# Nanobody replacements against TsaE

The target was the tRNA threonylcarbamoyladenosine biosynthesis protein TsaE from Desulfovibrio.

Target sequence: MAGIVLRNLEETRRMGRWLAAHLPGSGVRALLLRGPLGSGKTTLTSVLVQALPGGDEAEVASPSFTLCNHYPTTPPILHCDLYRSPGGLPDEILDGLENPAILTVVEWAEYLPPADLPEEILDISLQACEESRLITLQARGPGATALLQSLCAQWPESDG

Starting nanobody, numbered sequentially along the chain: ELQLVESGGGLVQAGGSLTVSCAASGFTLSNYIMGWSRQAPGKERELVAYIKSSGKTGYEDTVKGRFTISRDNAKNTLYLQMNSLKPEDTAMYYCARAKAGTNIFIYWGQGTQVTVSG

Folding the sequences together gives this model.
């Protein structure tokens, strides 16, 4: 588990680009995003998608009407938003989680039943602090754990 | 060895106040970015406040104006003063220390329970 202060929008964008560089091939099957409206979930997703091959033409928006959007990136991204979904996982999310070629990004993951979670996940809780974002990261599975360890070793710092 | 020991949790009525403390040992608290996180029942852990080595502070938006993070360098102790408490502030509160020279929190205490009733 790690906590990070993203000091401004550029650091949120840097996190998205870092994830784009390191999630492919890590073994992580799902990126779970938690937090209130305005916490930066969709911004982080947008930067991640746009930094992947094939993503510069993607129109990333919250998929609240459709529940899920597909982006033709490498790897392909299934982007789901559970804000308006009553409990349970739609079949589309389950299909994405079972396909190792797809990276599944879930916003409002607070609504995911714990029993439906895959073994390899990176879970990010985001909270707003004016222009900053306070994030807490948890890894489940050996691939996600190695990824989080790499983030903590490589993430640029410091305040002094 | 590095240790973070929280105390001061308890049951408090909505609208009340409570201060939680974190006794640090094995390092000089003022040389690091320190923070408080919380984990409500059924929810993920989230940062709520931090204090930099410079003394500059930051707060998550829902606690800003109600919570104050502070430190006593002579006692090597971190504090979180919580005012105007609400039932949604009910959580286990954890002291956090950042990795040296960074804003990455990887050291955590065992936590102290704060329960807000009413």
């Amino acid at each position: 588990m790690a906590g990070i202060v993203l000091r401004n929008l550029e650091e949120t964008r840097r996190m998205g680009r870092w994830l784009a560089a390191h999630l492919p091939g890590s073994g992580v099957r799902a990126l779970l995003l938690r937090g209130p409206l305005g916490s930066g979930k969709t911004t982080l997703t947008s930067v991640l998608v746009q930094a992947l091959p094939g993503g510069d033409e993607a129109e990333v928006a919250s998929p609240s009407f459709t529940l899920c959007n597909h982006y033709p990136t490498t790897p392909p991204i299934l982007h789901c938003d559970l804000y308006r979904s009553p409990g349970g996982l739609p079949d589309e999310i389950l299909d994405g989680l079972e396909n190792p070629a797809i990276l599944t990004v879930v916003e409002w993951a607070e609504y995911l039943p714990p029993a439906d979670l895959p073994e390899e996940i990176l879970d990010i809780s985001l909270q707003a602090c004016e222009e900053s974002r306070l994030i807490t990261l948890q890894a489940r599975g050996p691939g996600a754990t190695a990824l989080l360890q790499s983030l903590c070793a490589q993430w640029p710092e410091s305040d002094g | 060895e590095l240790q973070l020991v929280e105390s001061g949790g308890g049951l408090v009525q909505a609208g009340g106040s409570l201060t939680v403390s974190c006794a640090a040992s094995g390092f000089t608290l003022s040389n690091y970015i320190m923070g408080w996180s919380r984990q409500a029942p059924g929810k993920e852990r989230e940062l709520v406040a931090y204090i930099k080595s410079s003394g500059k502070t930051g707060y998550e938006d829902t606690v800003k104006g109600r919570f104050t993070i502070s430190r006593d360098n002579a006692k090597n102790t971190l504090y979180l003063q919580m005012n105007s408490l609400k039932p949604e502030d009910t959580a286990m509160y954890y002291c956090a220390r950042a990795k040296a020279g960074t804003n990455i929190f990887i050291y955590w205490g065992q936590g102290t329970q704060v329960t807000v009733s009413g």

All structures and binding effects described here were predicted computationally, and none was measured.

## F105H

The CDR3 replacement F105H underperformed the starting design by a wide margin in silico. F105 had lain against target G3 and hydrogen-bonded to it, backbone to backbone, whereas the candidate could not be placed reliably. Glycine leaves the face of a strand exposed, and phenylalanine probably covered it better than the smaller, more polar histidine.

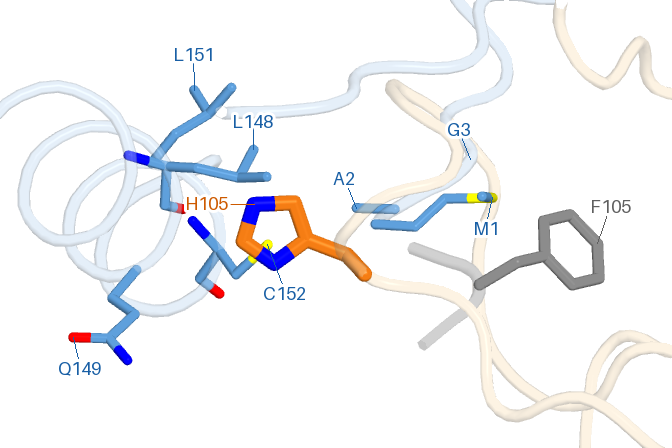
F105H overlaid on the earlier pose near target G3 and C152, with the old side chain gray, the new one orange and target residues blue. In every panel, a dashed line is a polar contact in that particular model; only those that persist from model to model count as bonds in the text.

## K52R, G101V and I104P

Combining K52R in CDR2 with G101V and I104P in CDR3 was expected to give a much weaker binder. No convincing complex emerged. K52 and G101 had only grazed the target's tail, but I104 had nestled against target I4, C152 and W155. Proline, lacking an amide hydrogen, may have disrupted the neighbouring strand pairing, though its effect was not isolated.

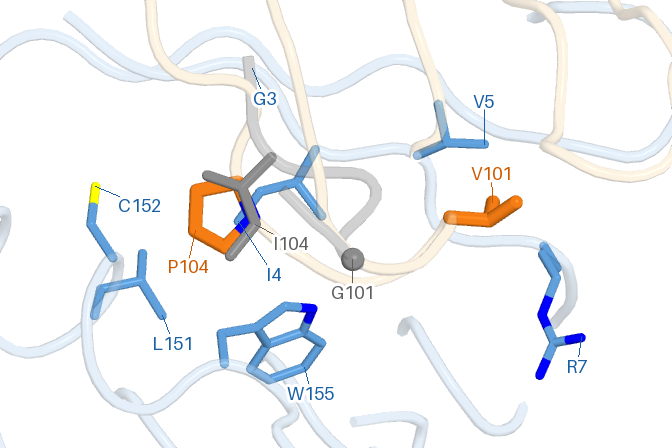
I104P and G101V near target I4, C152 and W155.

## N103M

N103M, in CDR3, outperformed the starting design in silico and became the reference. Methionine kept the main-chain hydrogen bond and packing with target V5, gave up asparagine's additional bond to that backbone, and reached target R7. Its long, flexible side chain plausibly buried enough surface to offset both that bond and the lost contact between binder T102 and target E157.

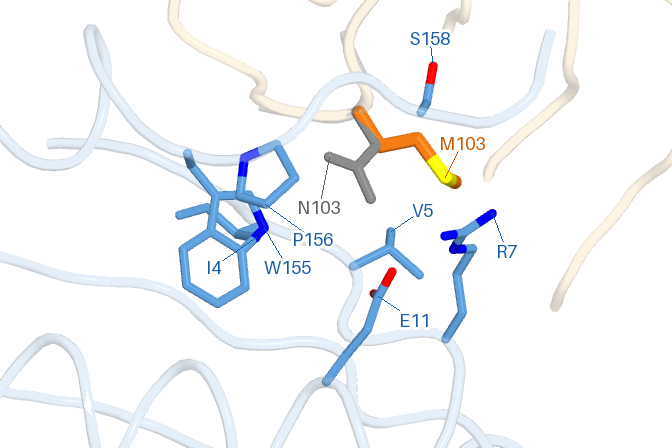
N103M beside target V5 and R7.

## S53A, G101R and I104T

The candidate carrying S53A, G101R and I104T greatly underperformed the reference in silico, and its binding mode was uncertain. S53 had lacked a stable contact, while the G101 backbone had bonded to target S158. Arginine may have restricted that turn, or threonine may have been too polar for target I4, C152 and W155.

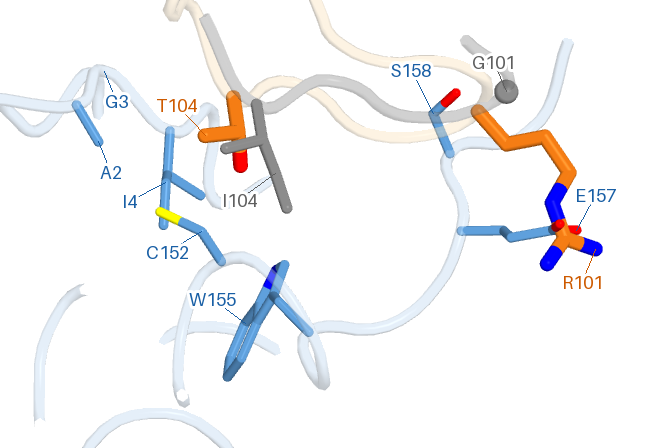
I104T and G101R overlaid on the earlier pose near target I4, W155 and S158.

## T102Y

With T102Y in CDR3, the nanobody was expected to bind far more weakly than the reference. Threonine had merely brushed target S158, so lost contacts hardly explained why no dependable pose remained. Perhaps the loop could not accommodate a bulky ring.

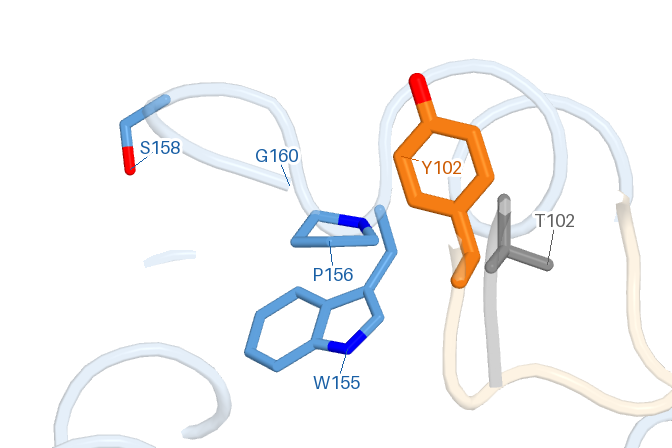
T102Y near target W155, P156 and S158.

## M103S

M103S underperformed the reference in silico. Methionine had paired with target V5 and rested on V5 and R7; serine only skimmed target G3, I4 and V5. Even the main-chain bond disappeared, suggesting that side-chain packing helped hold the strands together.

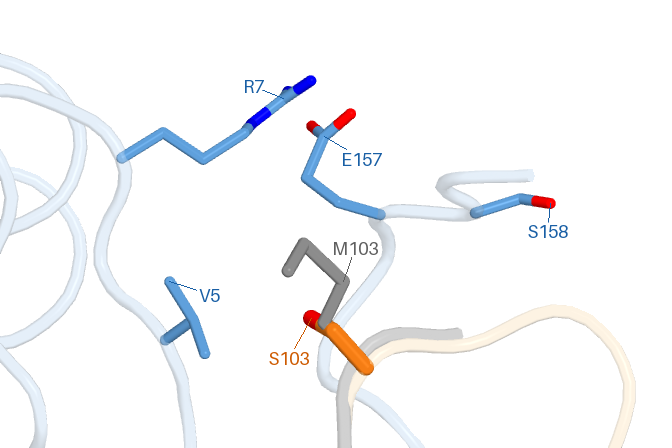
M103S beside target V5 and R7.

## T102S, M103G and I104V

Together, T102S, M103G and I104V were expected to make a weaker binder. Position 102 stayed peripheral, and valine retained the contacts with target I4, C152 and W155. Glycine exchanged the hold on target V5 and R7 for a backbone bond to target S158, making it the likeliest, though unproven, cause.

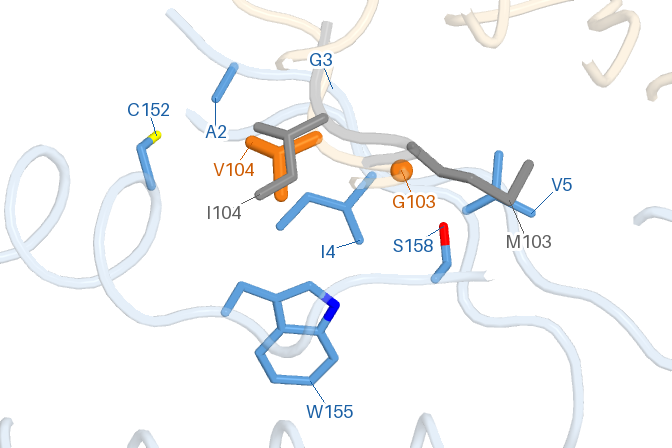
I104V and M103G near target I4, V5, W155 and S158.

## K52F, K99S and I106Y

The combination of K52F, K99S and I106Y underperformed severely in silico, with no well-defined complex. In the reference, K52 had formed a salt bridge with target D159, and K99 had bonded to the backbone of target C152. Serine was probably too short to do likewise, and tyrosine added bulk where I106 had lightly touched target M1, A2 and C152. Their contributions could not be separated.

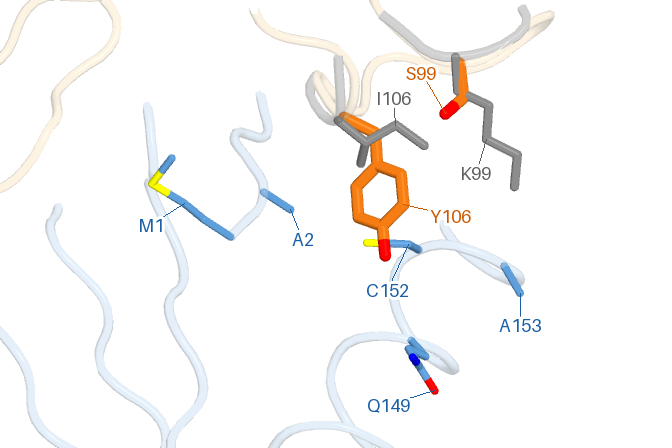
I106Y and K99S near target M1, A2 and C152.

## K52D, T102H and F105Y

A much weaker binder was expected from K52D, T102H and F105Y, and the candidate's placement was unresolved. Aspartate could have turned the salt bridge with target D159 into repulsion. Histidine also put a ring near target S158, and tyrosine added a hydroxyl to the ring covering target G3; any of these might have mattered.

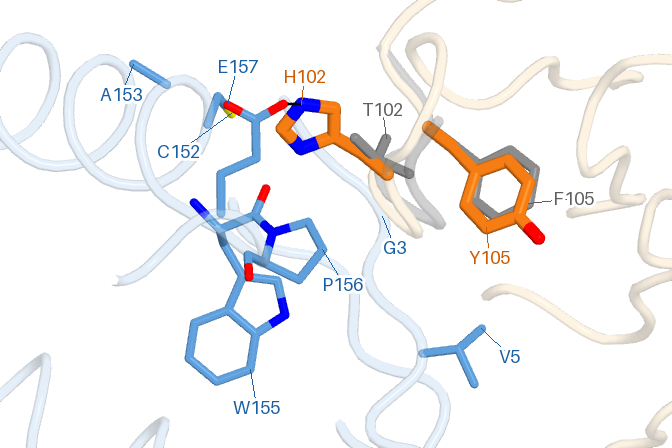
F105Y and T102H near target G3, W155 and P156.

## I33L

The CDR1 replacement I33L outperformed the reference in silico and was carried forward with N103M. Isoleucine had made no persistent contact, and leucine only just reached target V5. So faint a contact explained little, although the different branching may have helped neighbouring binder residues settle.

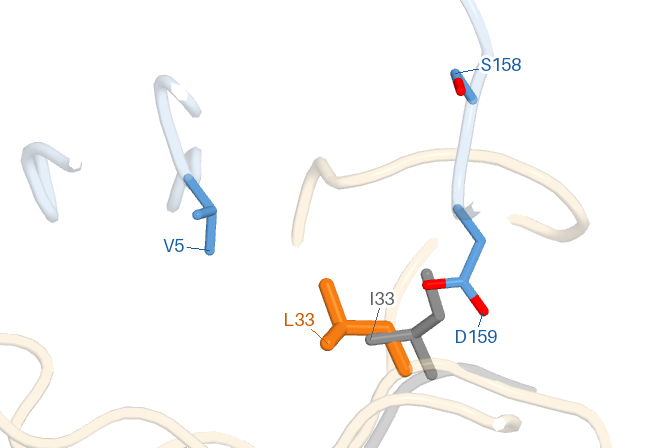
I33L near target V5, S158 and D159.

## M103N, I104V and F105L

Introducing M103N, I104V and F105L gave a candidate that underperformed the new reference in silico. Backbone pairing with target G3 and V5 survived, and valine added target W155. Binder K99 and T102 also gained contacts with target A153 and P156, respectively. However, position 103 let go of target R7 and S158, and binder W108 lost target G3. Thinner coverage of the strand may have outweighed the gains.

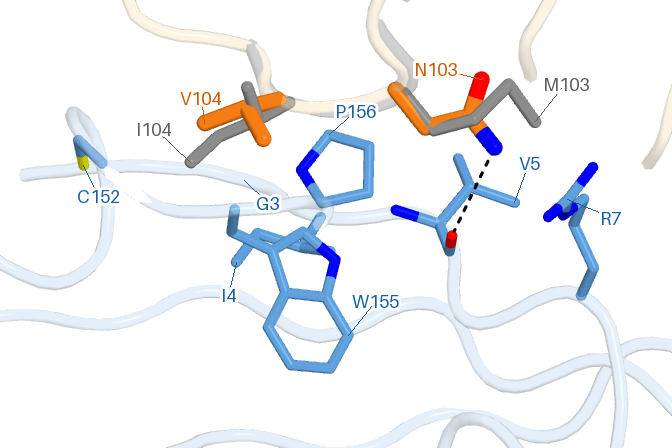
M103N and I104V near target V5, R7 and W155.

## K52F, M103N and I104V

K52F, M103N and I104V together performed on a par with the reference in silico and were not kept. Asparagine again traded packing on target R7 and S158 for another bond to the target V5 backbone, while valine gained target W155. Position 52 shifted its glancing contact from target D159 to R7. Comparison with the previous candidate suggested that keeping F105 helped, although K52F also differed.

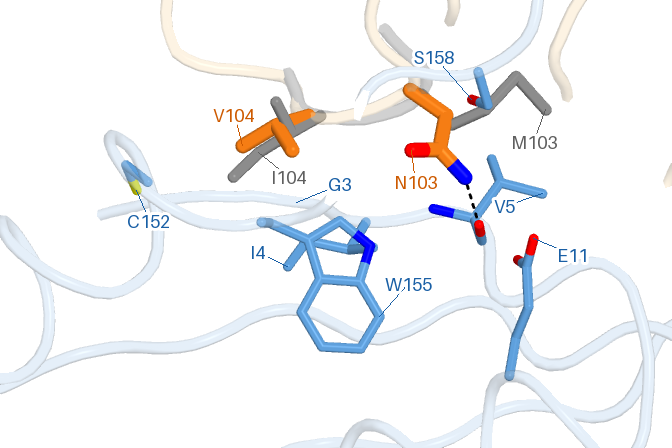
M103N and I104V near target I4, V5 and W155.

## N31S, S53T and I104V

The candidate with N31S, S53T and I104V was expected to be a stronger binder, and all three entered the reference. Position 31, in CDR1, had no stable contact before or after. T53 acquired a hydrogen bond to target D159, V104 added target W155 to I4 and C152, and binder K99 gained a bond to the backbone of target A153. Either the polar contacts or the hydrophobic fit could have been responsible.

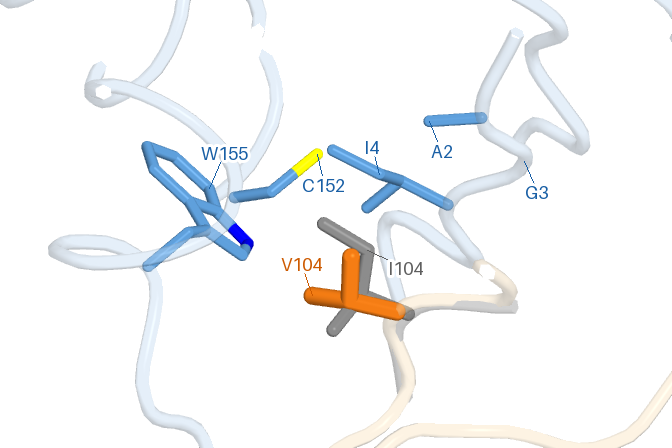
I104V among target I4, C152 and W155.

## Y50W, K52L and F105V

Y50W, K52L and F105V heavily underperformed this reference in silico, leaving no trustworthy pose. Y50, in CDR2, had spanned target V5 and L134, K52 had leaned on target G160, and F105 had covered target G3. Tryptophan may have crowded one part of the sheet while valine left another bare.

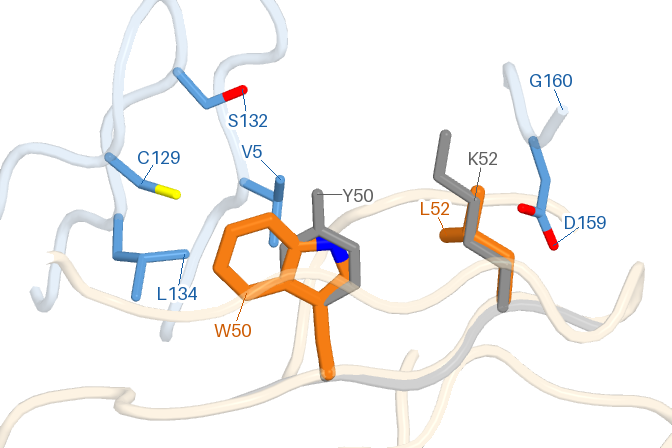
Y50W and K52L near target V5, L134 and G160.

## T57I

T57I, in CDR2, left predicted binding essentially unchanged and was not adopted. Neither side chain engaged the target consistently, as befitted a position outside the interface.

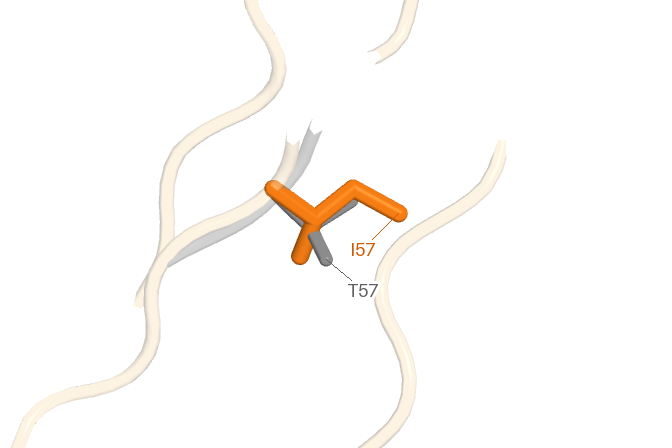
T57I, with no target residue close enough to be drawn.

## T53S, M103N and F105L

With T53S, M103N and F105L, the design was expected to be a far weaker binder. The hydrogen bond from position 53 moved from target D159 to the backbone of G160. Asparagine bonded to target V5 and touched S158 but lost R7. Leucine preserved its own contacts with target G3, yet binder W108 again lost that residue. Since the strand pairing persisted, several modest side-chain losses may have accumulated.

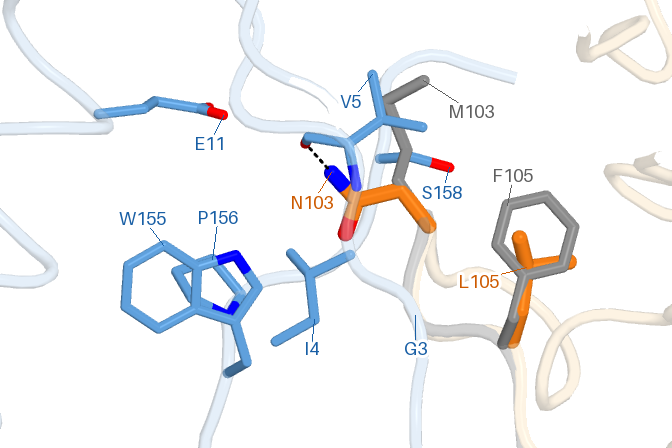
M103N and F105L near target G3, V5 and S158.

## K52N, S54D and T57I

The CDR2 replacements K52N, S54D and T57I outperformed the reference in silico and were retained. K52 had rested against target G160, but none of the new residues held a lasting contact, so the interface offered no clear explanation. T57I alone had been neutral, which pointed to K52N, S54D or the combination.

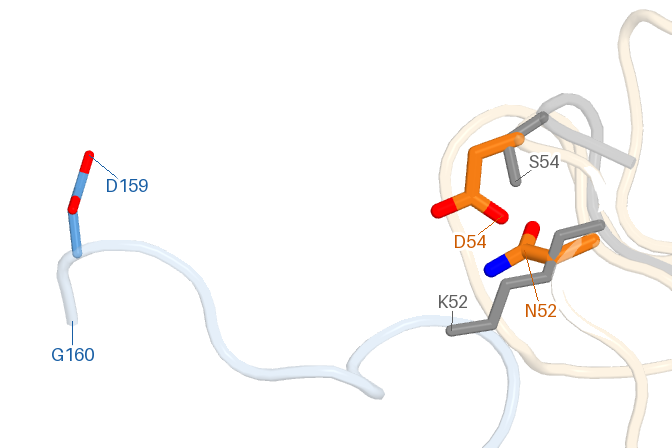
K52N and S54D near target D159 and G160.

## N31S, I33L, K52N, S53T, S54D, T57I, N103M and I104V together

That last candidate was the best overall. It had a confidently modelled interface and was expected to be a much stronger binder than the starting nanobody.

Final sequence: ELQLVESGGGLVQAGGSLTVSCAASGFTLSSYLMGWSRQAPGKERELVAYINTDGKIGYEDTVKGRFTISRDNAKNTLYLQMNSLKPEDTAMYYCARAKAGTMVFIYWGQGTQVTVSG

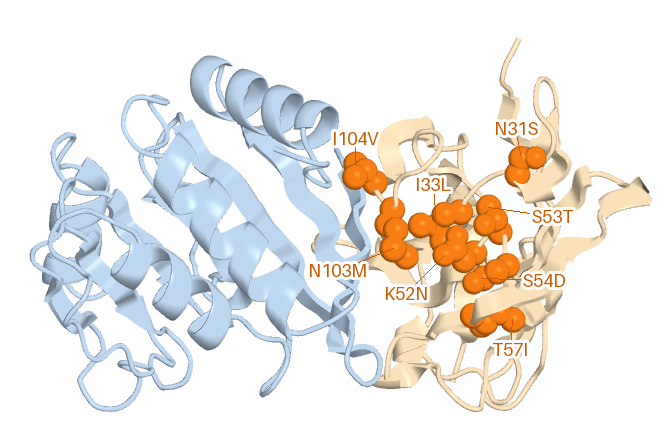
The final complex, with the target pale blue, the binder pale orange and side chains that differ from the start as orange spheres.

## What the predictions favored

The predictions favored a CDR3 whose backbone paired with the target's N-terminal strand, position 103 with target V5 and 105 with target G3. The preferred side chains were a long, nonpolar methionine at 103, a branched aliphatic valine or isoleucine at 104 against target I4, C152 and W155, and phenylalanine at 105. Binder K99 reached the helical backbone at target C152 and A153, and Y50 covered target V5 and L134. Leucine was favored at 33, and threonine at 53 offered a hydroxyl near target D159.

The framework also contributed, though it was never varied. Binder L47 and W108 covered the target's sheet and N-terminus, while E46, D61 and K64 made polar contacts with target Q127, A128 and E130, respectively.

The results argued against very small residues at 103, histidine at 105 and tyrosine at 102. Other departures from F105, proline or threonine at 104, larger residues at 101, and replacements of Y50, K99 or I106 appeared only in combinations that underperformed in silico, so the case for avoiding each was less certain.